# Mutating a minibinder against D-aminoacyl-tRNA deacylase

Target, D-aminoacyl-tRNA deacylase from Geobacter metallireducens: MKAVIQRVSEARVVVDGEVVGAIERGILVLLGVEKGDAERDAAWLAEKVAGLRIFEDEAGKMNLSVREVTGGILAVSQFTLAGNCAKGRRPSFDTAAPPDEGKRLYGRFVDFMRETGIPTATGIFQADMKVHLVNDGPVTFILESPKATGG

Starting minibinder, 67 residues: DDYRILREIRKEVWVDDGTIYELILARVEFEGKEYLATILIIRWPSGKVNELAIFRRGNETVIIIKN

Modelled complex:
């Protein structure tokens, strides 16, 4: 399971002209569910996002987590994030999970994210969405859950 | 339509396991203004189409997701 993490000063998801999820300071999570992913991958990523020290302290050092800055999470399912160009000049999406499995495990990620106690907003799965964000930094990370037998 | 392609600048198309991928750099119209966008279209063997467009608008990034 892959995630693109964007540190934001604000972000929102708009569906049919209505804001359906919004945060101020926090993290936009664009989640890519891959073939063979399980609930443990969603749990691992949620714990990783909760604990990442990507917010600056008073000295300007990235020493604070989203929890420590009282930030929020905006979780958006984006299967296109499973794309990989590292092996060629064209993207490959052969690792992406089918839509039904993608929906299920995205829901599990959101559940695990909320279990950490961090305020978590979402889009609407399978809706046409407009995501608006203001990058804070920019600070961008790619997270990937551990494979197979390692857990 | 949330955005409209005005002019394609560059387009790459490939097929992988019956799925068609289109990666497009284009000028788009969104809410009455023109932007430089990166667009990914995925056409599944089932006939389902997924679409993603990304562009900047001032200090904001806009991501349009069509499922």
């Amino acid at each position: 399971m892959k995630a693109v993490i964007q540190r934001v000063s604000e972000a929102r998801v708009v569906v049919d002209g209505e804001v359906v999820g919004a945060i101020e300071r926090g993290i936009l999570v664009l989640l890519g569910v891959e073939k063979g992913d399980a609930e443990r991958d969603a749990a691992w990523l949620a714990e990783k996002v909760a604990g990442l020290r990507i917010f600056e302290d008073e000295a300007g050092k990235m020493n604070l987590s989203v929890r420590e800055v009282t930030g929020g999470i905006l979780a958006v399912s984006q299967f296109t994030l499973a794309g990989n160009c590292a092996k060629g000049r064209r993207p490959s999406f052969d690792t992406a999970a089918p839509p039904d499995e993608g929906k299920r495990l995205y829901g599990r990620f959101v559940d695990f994210m909320r279990e950490t106690g961090i305020p978590t907003a979402t889009g609407i799965f399978q809706a046409d969405m407009k995501v608006h964000l203001v990058n804070d930094g920019p600070v961008t990370f790619i997270l990937e859950s551990p494979k197979a037998t390692g857990g | 339509d949330d955005y409209r392609i005005l002019r394609e600048i560059r387009k790459e198309v490939w097929v992988d396991d019956g799925t068609i991928y289109e990666l497009i750099l284009a000028r788009v119209e969104f809410e009455g203004k023109e932007y430089l966008a990166t667009i990914l279209i995925i056409r599944w063997p089932s006939g389902k189409v997924n679409e993603l467009a990304i562009f900047r608008r001032g200090n904001e990034t806009v991501i349009i997701i069509k499922n």

The site has two parts. Target strand M129–N135 pairs with the binder's fifth strand through backbone hydrogen bonds to binder T61, I63 and I65. Beside it, target F79, T80 and the R90–F93 loop meet the face of the binder's sheet, largely through aromatic and aliphatic side chains.

All structures and changes in binding described here are computed, not measured. Each mutant is made from the running best, initially the starting design, and compared with it.

## E12→Q/N67→D

Computed for E12→Q/N67→D: weaker binding to the target. Binder E12, in the first strand, only grazes target R90, and glutamine makes no lasting contact. At the binder's C-terminus, aspartate keeps the contacts with target Q126 and D128 but loses the hydrogen bond to the A127 backbone, plausibly because it lacks asparagine's amide donor. Either mutation could be responsible, and neither is kept.

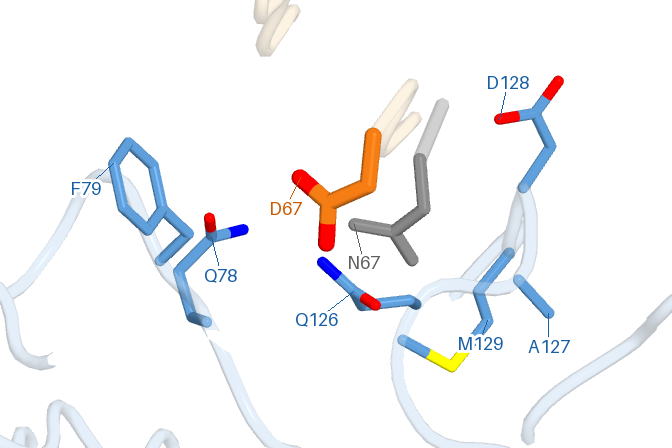
N67→D, with the old side chain in gray, the new one in orange and target residues, including Q126, A127 and D128, in blue. Each close-up shows one of several predicted models, with close polar atoms joined by dashes; only those that persist from model to model count as bonds in the text.

## E60→I

Note: E60→I is expected to leave the complex with the target about as stable as before. In the binder's fifth strand, E60 forms a salt bridge with target R12 and hydrogen bonds to H132. Isoleucine gives these up and only brushes target H132, L133 and V134. The polar contacts may earn little more than it costs to strip water from them. The running best retains E60.

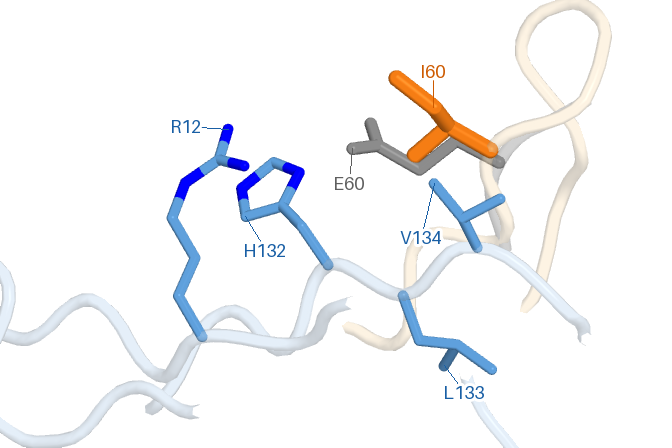
E60→I beside target R12, H132, L133 and V134.

## W14→Y/I65→E

When W14→Y/I65→E is introduced into the running best, predicted binding to the target declines. In the binder's first strand, tyrosine still rests against target R90 and P91 but lacks tryptophan's hydrogen bond to the P91 backbone. Glutamate at 65 preserves the strand pairing but loses the packing against target M129, a nonpolar partner ill suited to a carboxylate. The two effects cannot be separated, and both mutations are dropped.

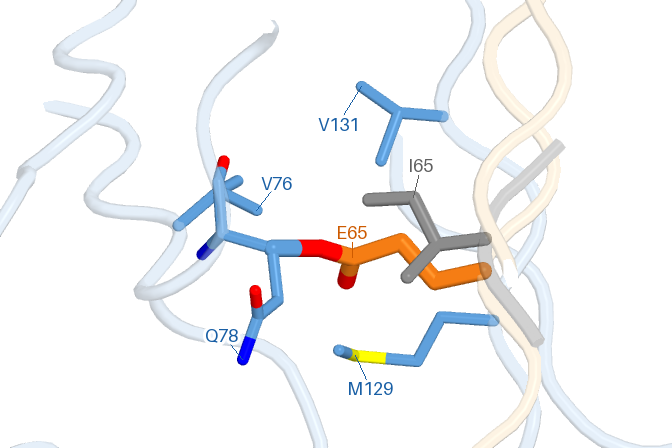
I65→E with target V76, Q78, M129 and V131.

## E60→D

The E60→D variant probably binds the target worse, according to the prediction. Aspartate keeps the charge but is one methylene shorter, and it loses the interactions with target R12 and H132. Isoleucine loses them without penalty, so the difference may be that aspartate leaves an unpaired charge close to the target strand. The running best is unchanged.

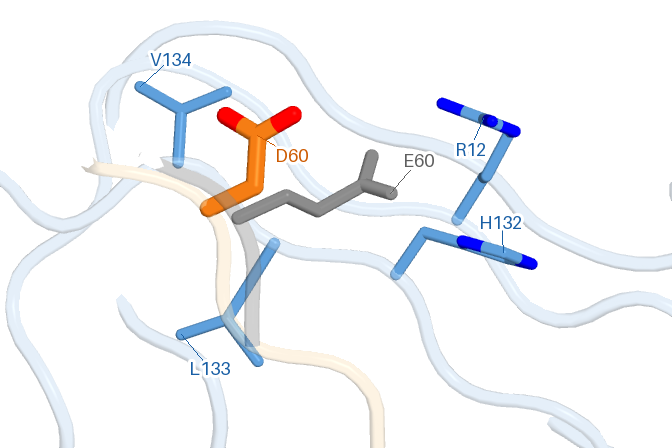
E60→D near target R12, H132, L133 and V134.

## N67→V

N67→V is predicted to have little effect on binding. Valine replaces the hydrogen bond to target A127 with packing on the same residue, while the Q126 and D128 contacts persist. Elsewhere, binder W14 takes over from I42 against target F93. Nonpolar contact may compensate for the missing bond at this terminal position, but there is no net gain and N67 stays.

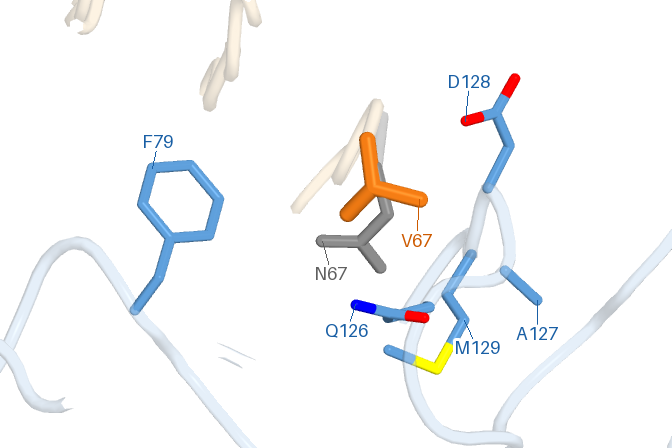
N67→V alongside target Q126, A127 and D128.

## D17→N

Computed for D17→N: tighter binding to the target. Position 17 lies in a binder loop, where neither side chain makes a persistent target contact, so the contacts do not explain the gain. Removing a negative charge next to binder D16 might favor the loop's conformation or ease longer-range repulsion. D17→N joins the running best.

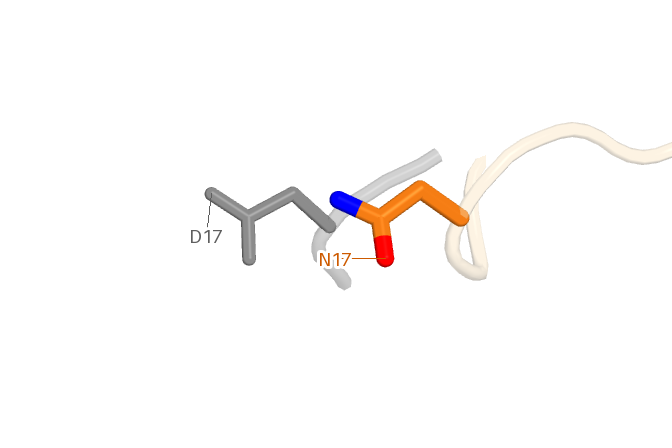
D17→N, with no target residue near enough to be drawn.

## L52→F

Note: L52→F is expected to leave the strength of the complex essentially unchanged. Binder L52, in the fourth strand, lies against target Q78. The larger ring also reaches target T80, but binder I42 loses contact with target F79. The added bulk seems to redistribute packing without improving it, and the mutation is set aside.

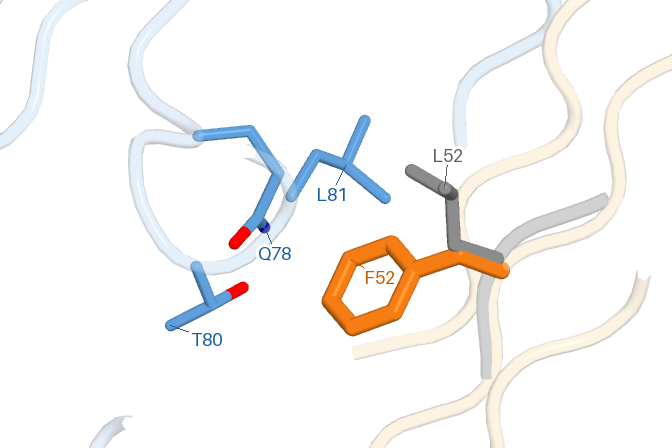
L52→F next to target Q78, T80 and L81.

## D1→W/K66→R

When D1→W/K66→R is introduced into the running best, modelled binding declines. In the running best, the binder's N-terminal D1 holds target K130 through a salt bridge and a backbone hydrogen bond. Tryptophan loses these and lies against target D128 instead. At binder position 66, arginine contacts D128 much as lysine does. The lost charge pair is the more visible suspect, although neither mutation is tested alone. Both are discarded.

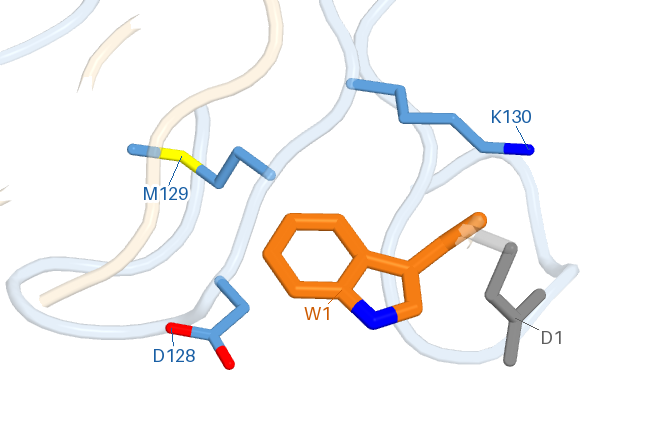
D1→W with target D128, M129 and K130.

## R57→K/T61→V

The R57→K/T61→V variant is predicted to bind the target about equally well. Lysine in the binder's fourth strand removes the close approach between R57 and the similarly charged target R12. Valine at 61 keeps threonine's backbone pairing and packing with target L133, but has no hydroxyl to bond with N135. A small gain and a small loss may cancel, or both may be unimportant. Neither mutation is carried forward.

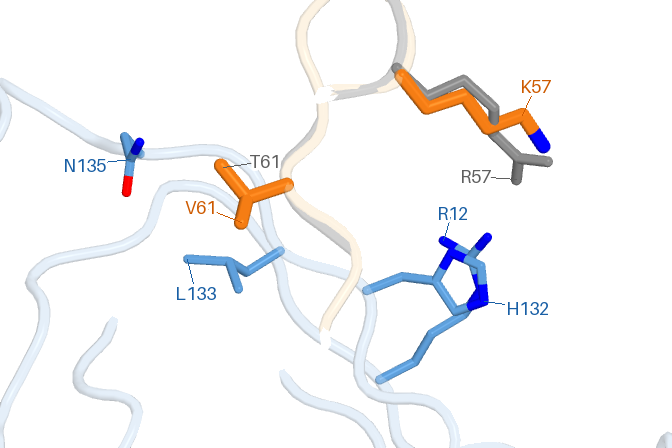
R57→K/T61→V near target R12, H132, L133 and N135.

## I63→L

I63→L improves predicted binding. In the middle of the binder's fifth strand, the backbone stays bonded to target V131, while side-chain packing shifts from target L133 to L30 and V131. Leucine branches farther from the backbone, which may help it reach this hydrophobic patch in the present sequence context.

The surroundings adjust too: binder N59 gains backbone hydrogen bonding with target N135, and binder I64 meets target K130. Target R12 loses both its salt bridge with binder E60 and its closeness to binder R57. The gain may reflect this wider rearrangement. The running best now carries D17→N/I63→L.

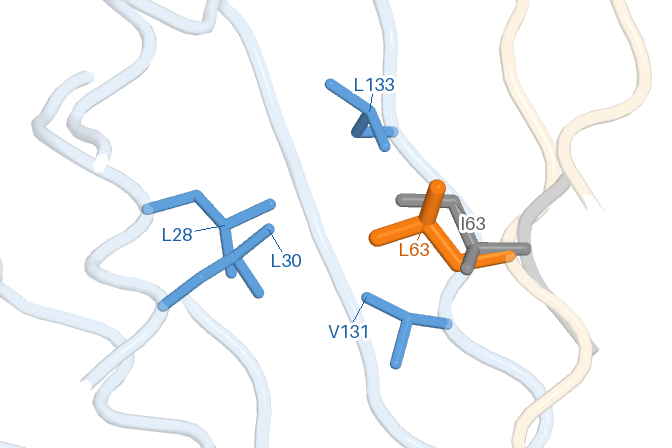
I63→L among target L28, L30, V131 and L133.

## E60→W

Computed for E60→W: much weaker binding to the target. Binder E60 now only skims target L133 and N135, whereas tryptophan presses against E10, R12, H132, L133 and V134. Binder W44 also gains target F93. However, binder N59 loses its backbone pairing with target N135, and binder I42 and L52 lose target F79 and Q78, respectively. The bulky indole may make room for itself by displacing the binder, so added local contact can be costly. The mutation is rejected.

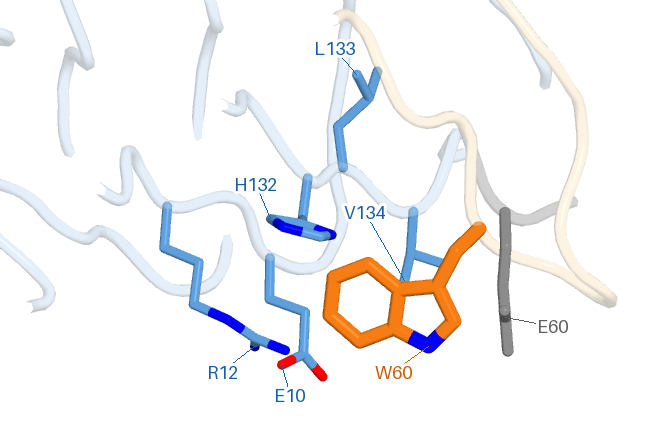
E60→W against target E10, R12, H132, L133 and V134.

## L52→K

Note: L52→K is expected to neither strengthen nor weaken the complex appreciably. Lysine keeps the contact with target Q78 and adds L81, its methylene chain presumably standing in for leucine. Binder L40, I54 and I65 gain contacts with target P91, L81 and Q78, respectively, while binder I42, W44 and N50 all lose target F79. The exchange appears roughly even, and L52 stays.

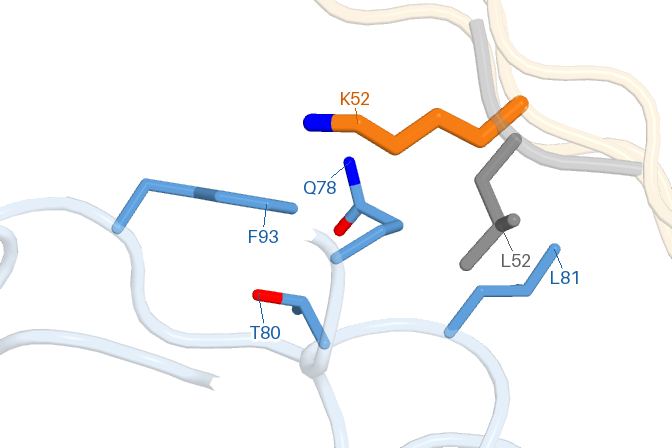
L52→K with target Q78, T80, L81 and F93.

## F55→L/E60→I

When F55→L/E60→I is introduced into the running best, computed binding improves. Binder position 55, in the fourth strand, has no stable target contact with either side chain. I60 touches target L133 and N135 as lightly as glutamate does, and binder I64 loses its contact with target K130. These contacts do not account for the gain.

Removing a charge that no longer pairs with target R12 could help, as could altered packing within the binder. E60→I alone is neutral in the starting design, but that background differs, so neither mutation can take the credit. Both enter the running best.

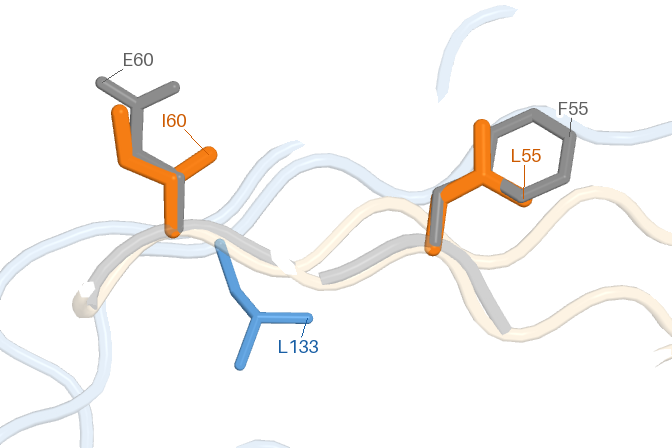
F55→L/E60→I with target L133.

## D2→E

The D2→E variant probably binds the target about equally, as modelled. Near the binder's N-terminus, either acid lies against target K130 and forms a salt bridge with it. A loop residue and a flexible lysine can presumably accommodate the extra methylene. The running best keeps D2.

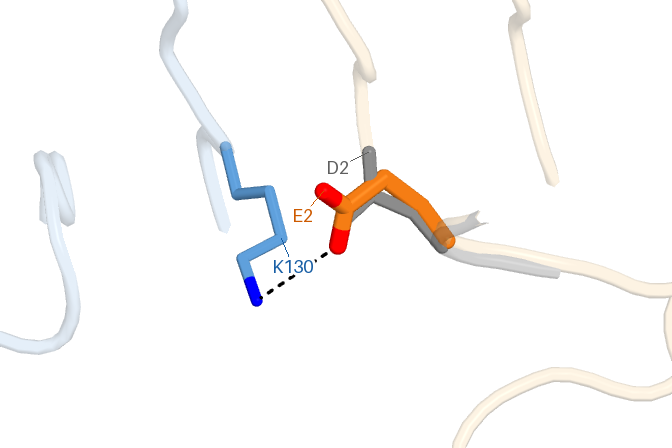
D2→E beside target K130.

## I65→R

I65→R is predicted to weaken binding. Arginine keeps the backbone bond to target M129 but abandons the packing there, instead hydrogen bonding to target Q78 and lying against Q78 and F79. Binder I42, W44 and N50 lose F79, while binder L52 gains target L81 and binder N67 bonds to the target Q126 backbone.

L52→K sheds the same F79 contacts without penalty, so a likelier cause is replacing the nonpolar partner of M129 with a charge. That reading also fits the double mutant containing I65→E. I65 is retained.

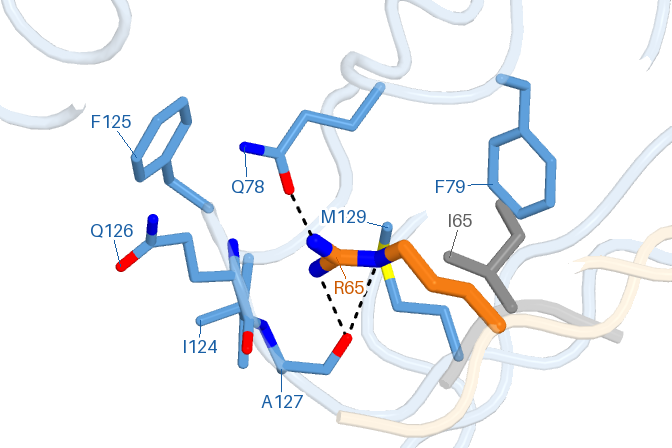
I65→R among target residues including Q78, F79, Q126 and M129.

## Y21→T/I60→V

Computed for Y21→T/I60→V: essentially unaltered binding to the target. In the binder's second strand, threonine trades tyrosine's contact with target F93 for one with P91, and binder L40 also loses F93. Valine at 60, like isoleucine, only grazes the target strand. The ring at 21 appears dispensable, at least in this combination. Neither mutation is adopted.

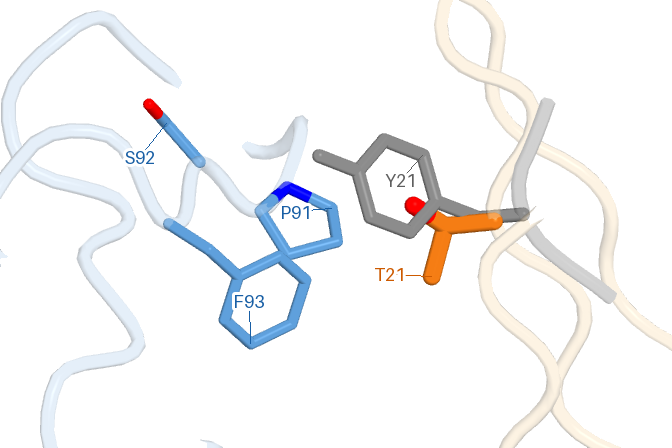
Y21→T next to target P91, S92 and F93.

## L63→I

Note: L63→I is expected to leave the complex about as strong as it is. This reverses an earlier favorable mutation, but isoleucine now reaches target L30 as well as L133, with the backbone bond to V131 intact. Reaching L30 may matter more than which isomer does it, and a mutation's value can depend on the surrounding sequence. L63 stays.

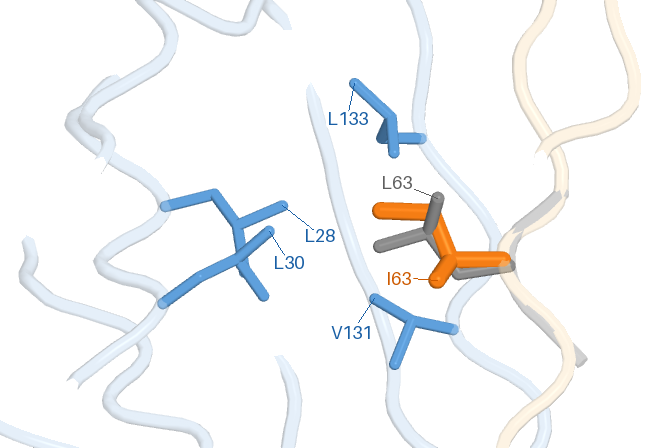
L63→I among target L28, L30, V131 and L133.

## The final design: D17→N/F55→L/E60→I/I63→L

Best sequence overall: DDYRILREIRKEVWVDNGTIYELILARVEFEGKEYLATILIIRWPSGKVNELAILRRGNITVLIIKN

This design is predicted to bind far better than the starting one, and its interface is modelled with confidence.

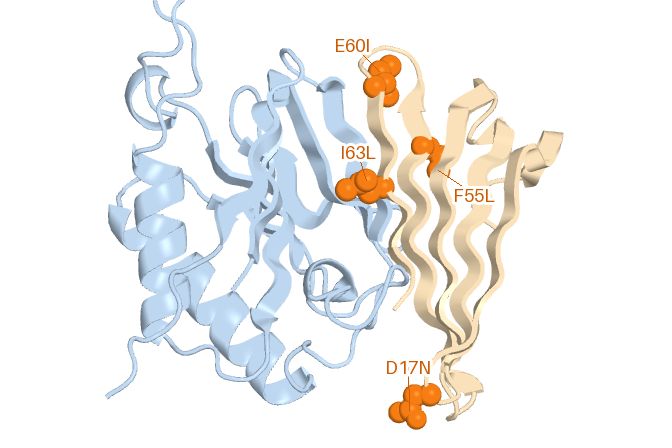
The final complex, with the target in pale blue, the binder in pale orange and the side chains that differ from the start as orange spheres.

## What this target wants from a binder

The predictions favor a binder strand that pairs along the target's, with binder positions 59, 61, 63 and 65 bonding through the backbone to target N135, L133, V131 and M129. They favor an aliphatic side chain at 63 that reaches target L30, and isoleucine at 65 against M129. Near the termini, the best design keeps acidic residues by target K130, with either D or E serving at position 2, while N or V serves at 67.

On the sheet face, binder W14 covers target R90 and P91, and binder Y21, L40, I42, W44 and N50 cover target F79 and F93. This mostly hydrophobic packing tolerates some rearrangement, and position 52 accepts L, F or K. Away from direct contact, the predictions favor N17 over aspartate, and they favor L55 when combined with the lightly touching I60.

They argue against aspartate and especially tryptophan at binder position 60, and against arginine at 65. With less certainty, because the evidence comes from double mutants, they also discourage glutamate at 65, aspartate at 67, and replacing D1 or W14.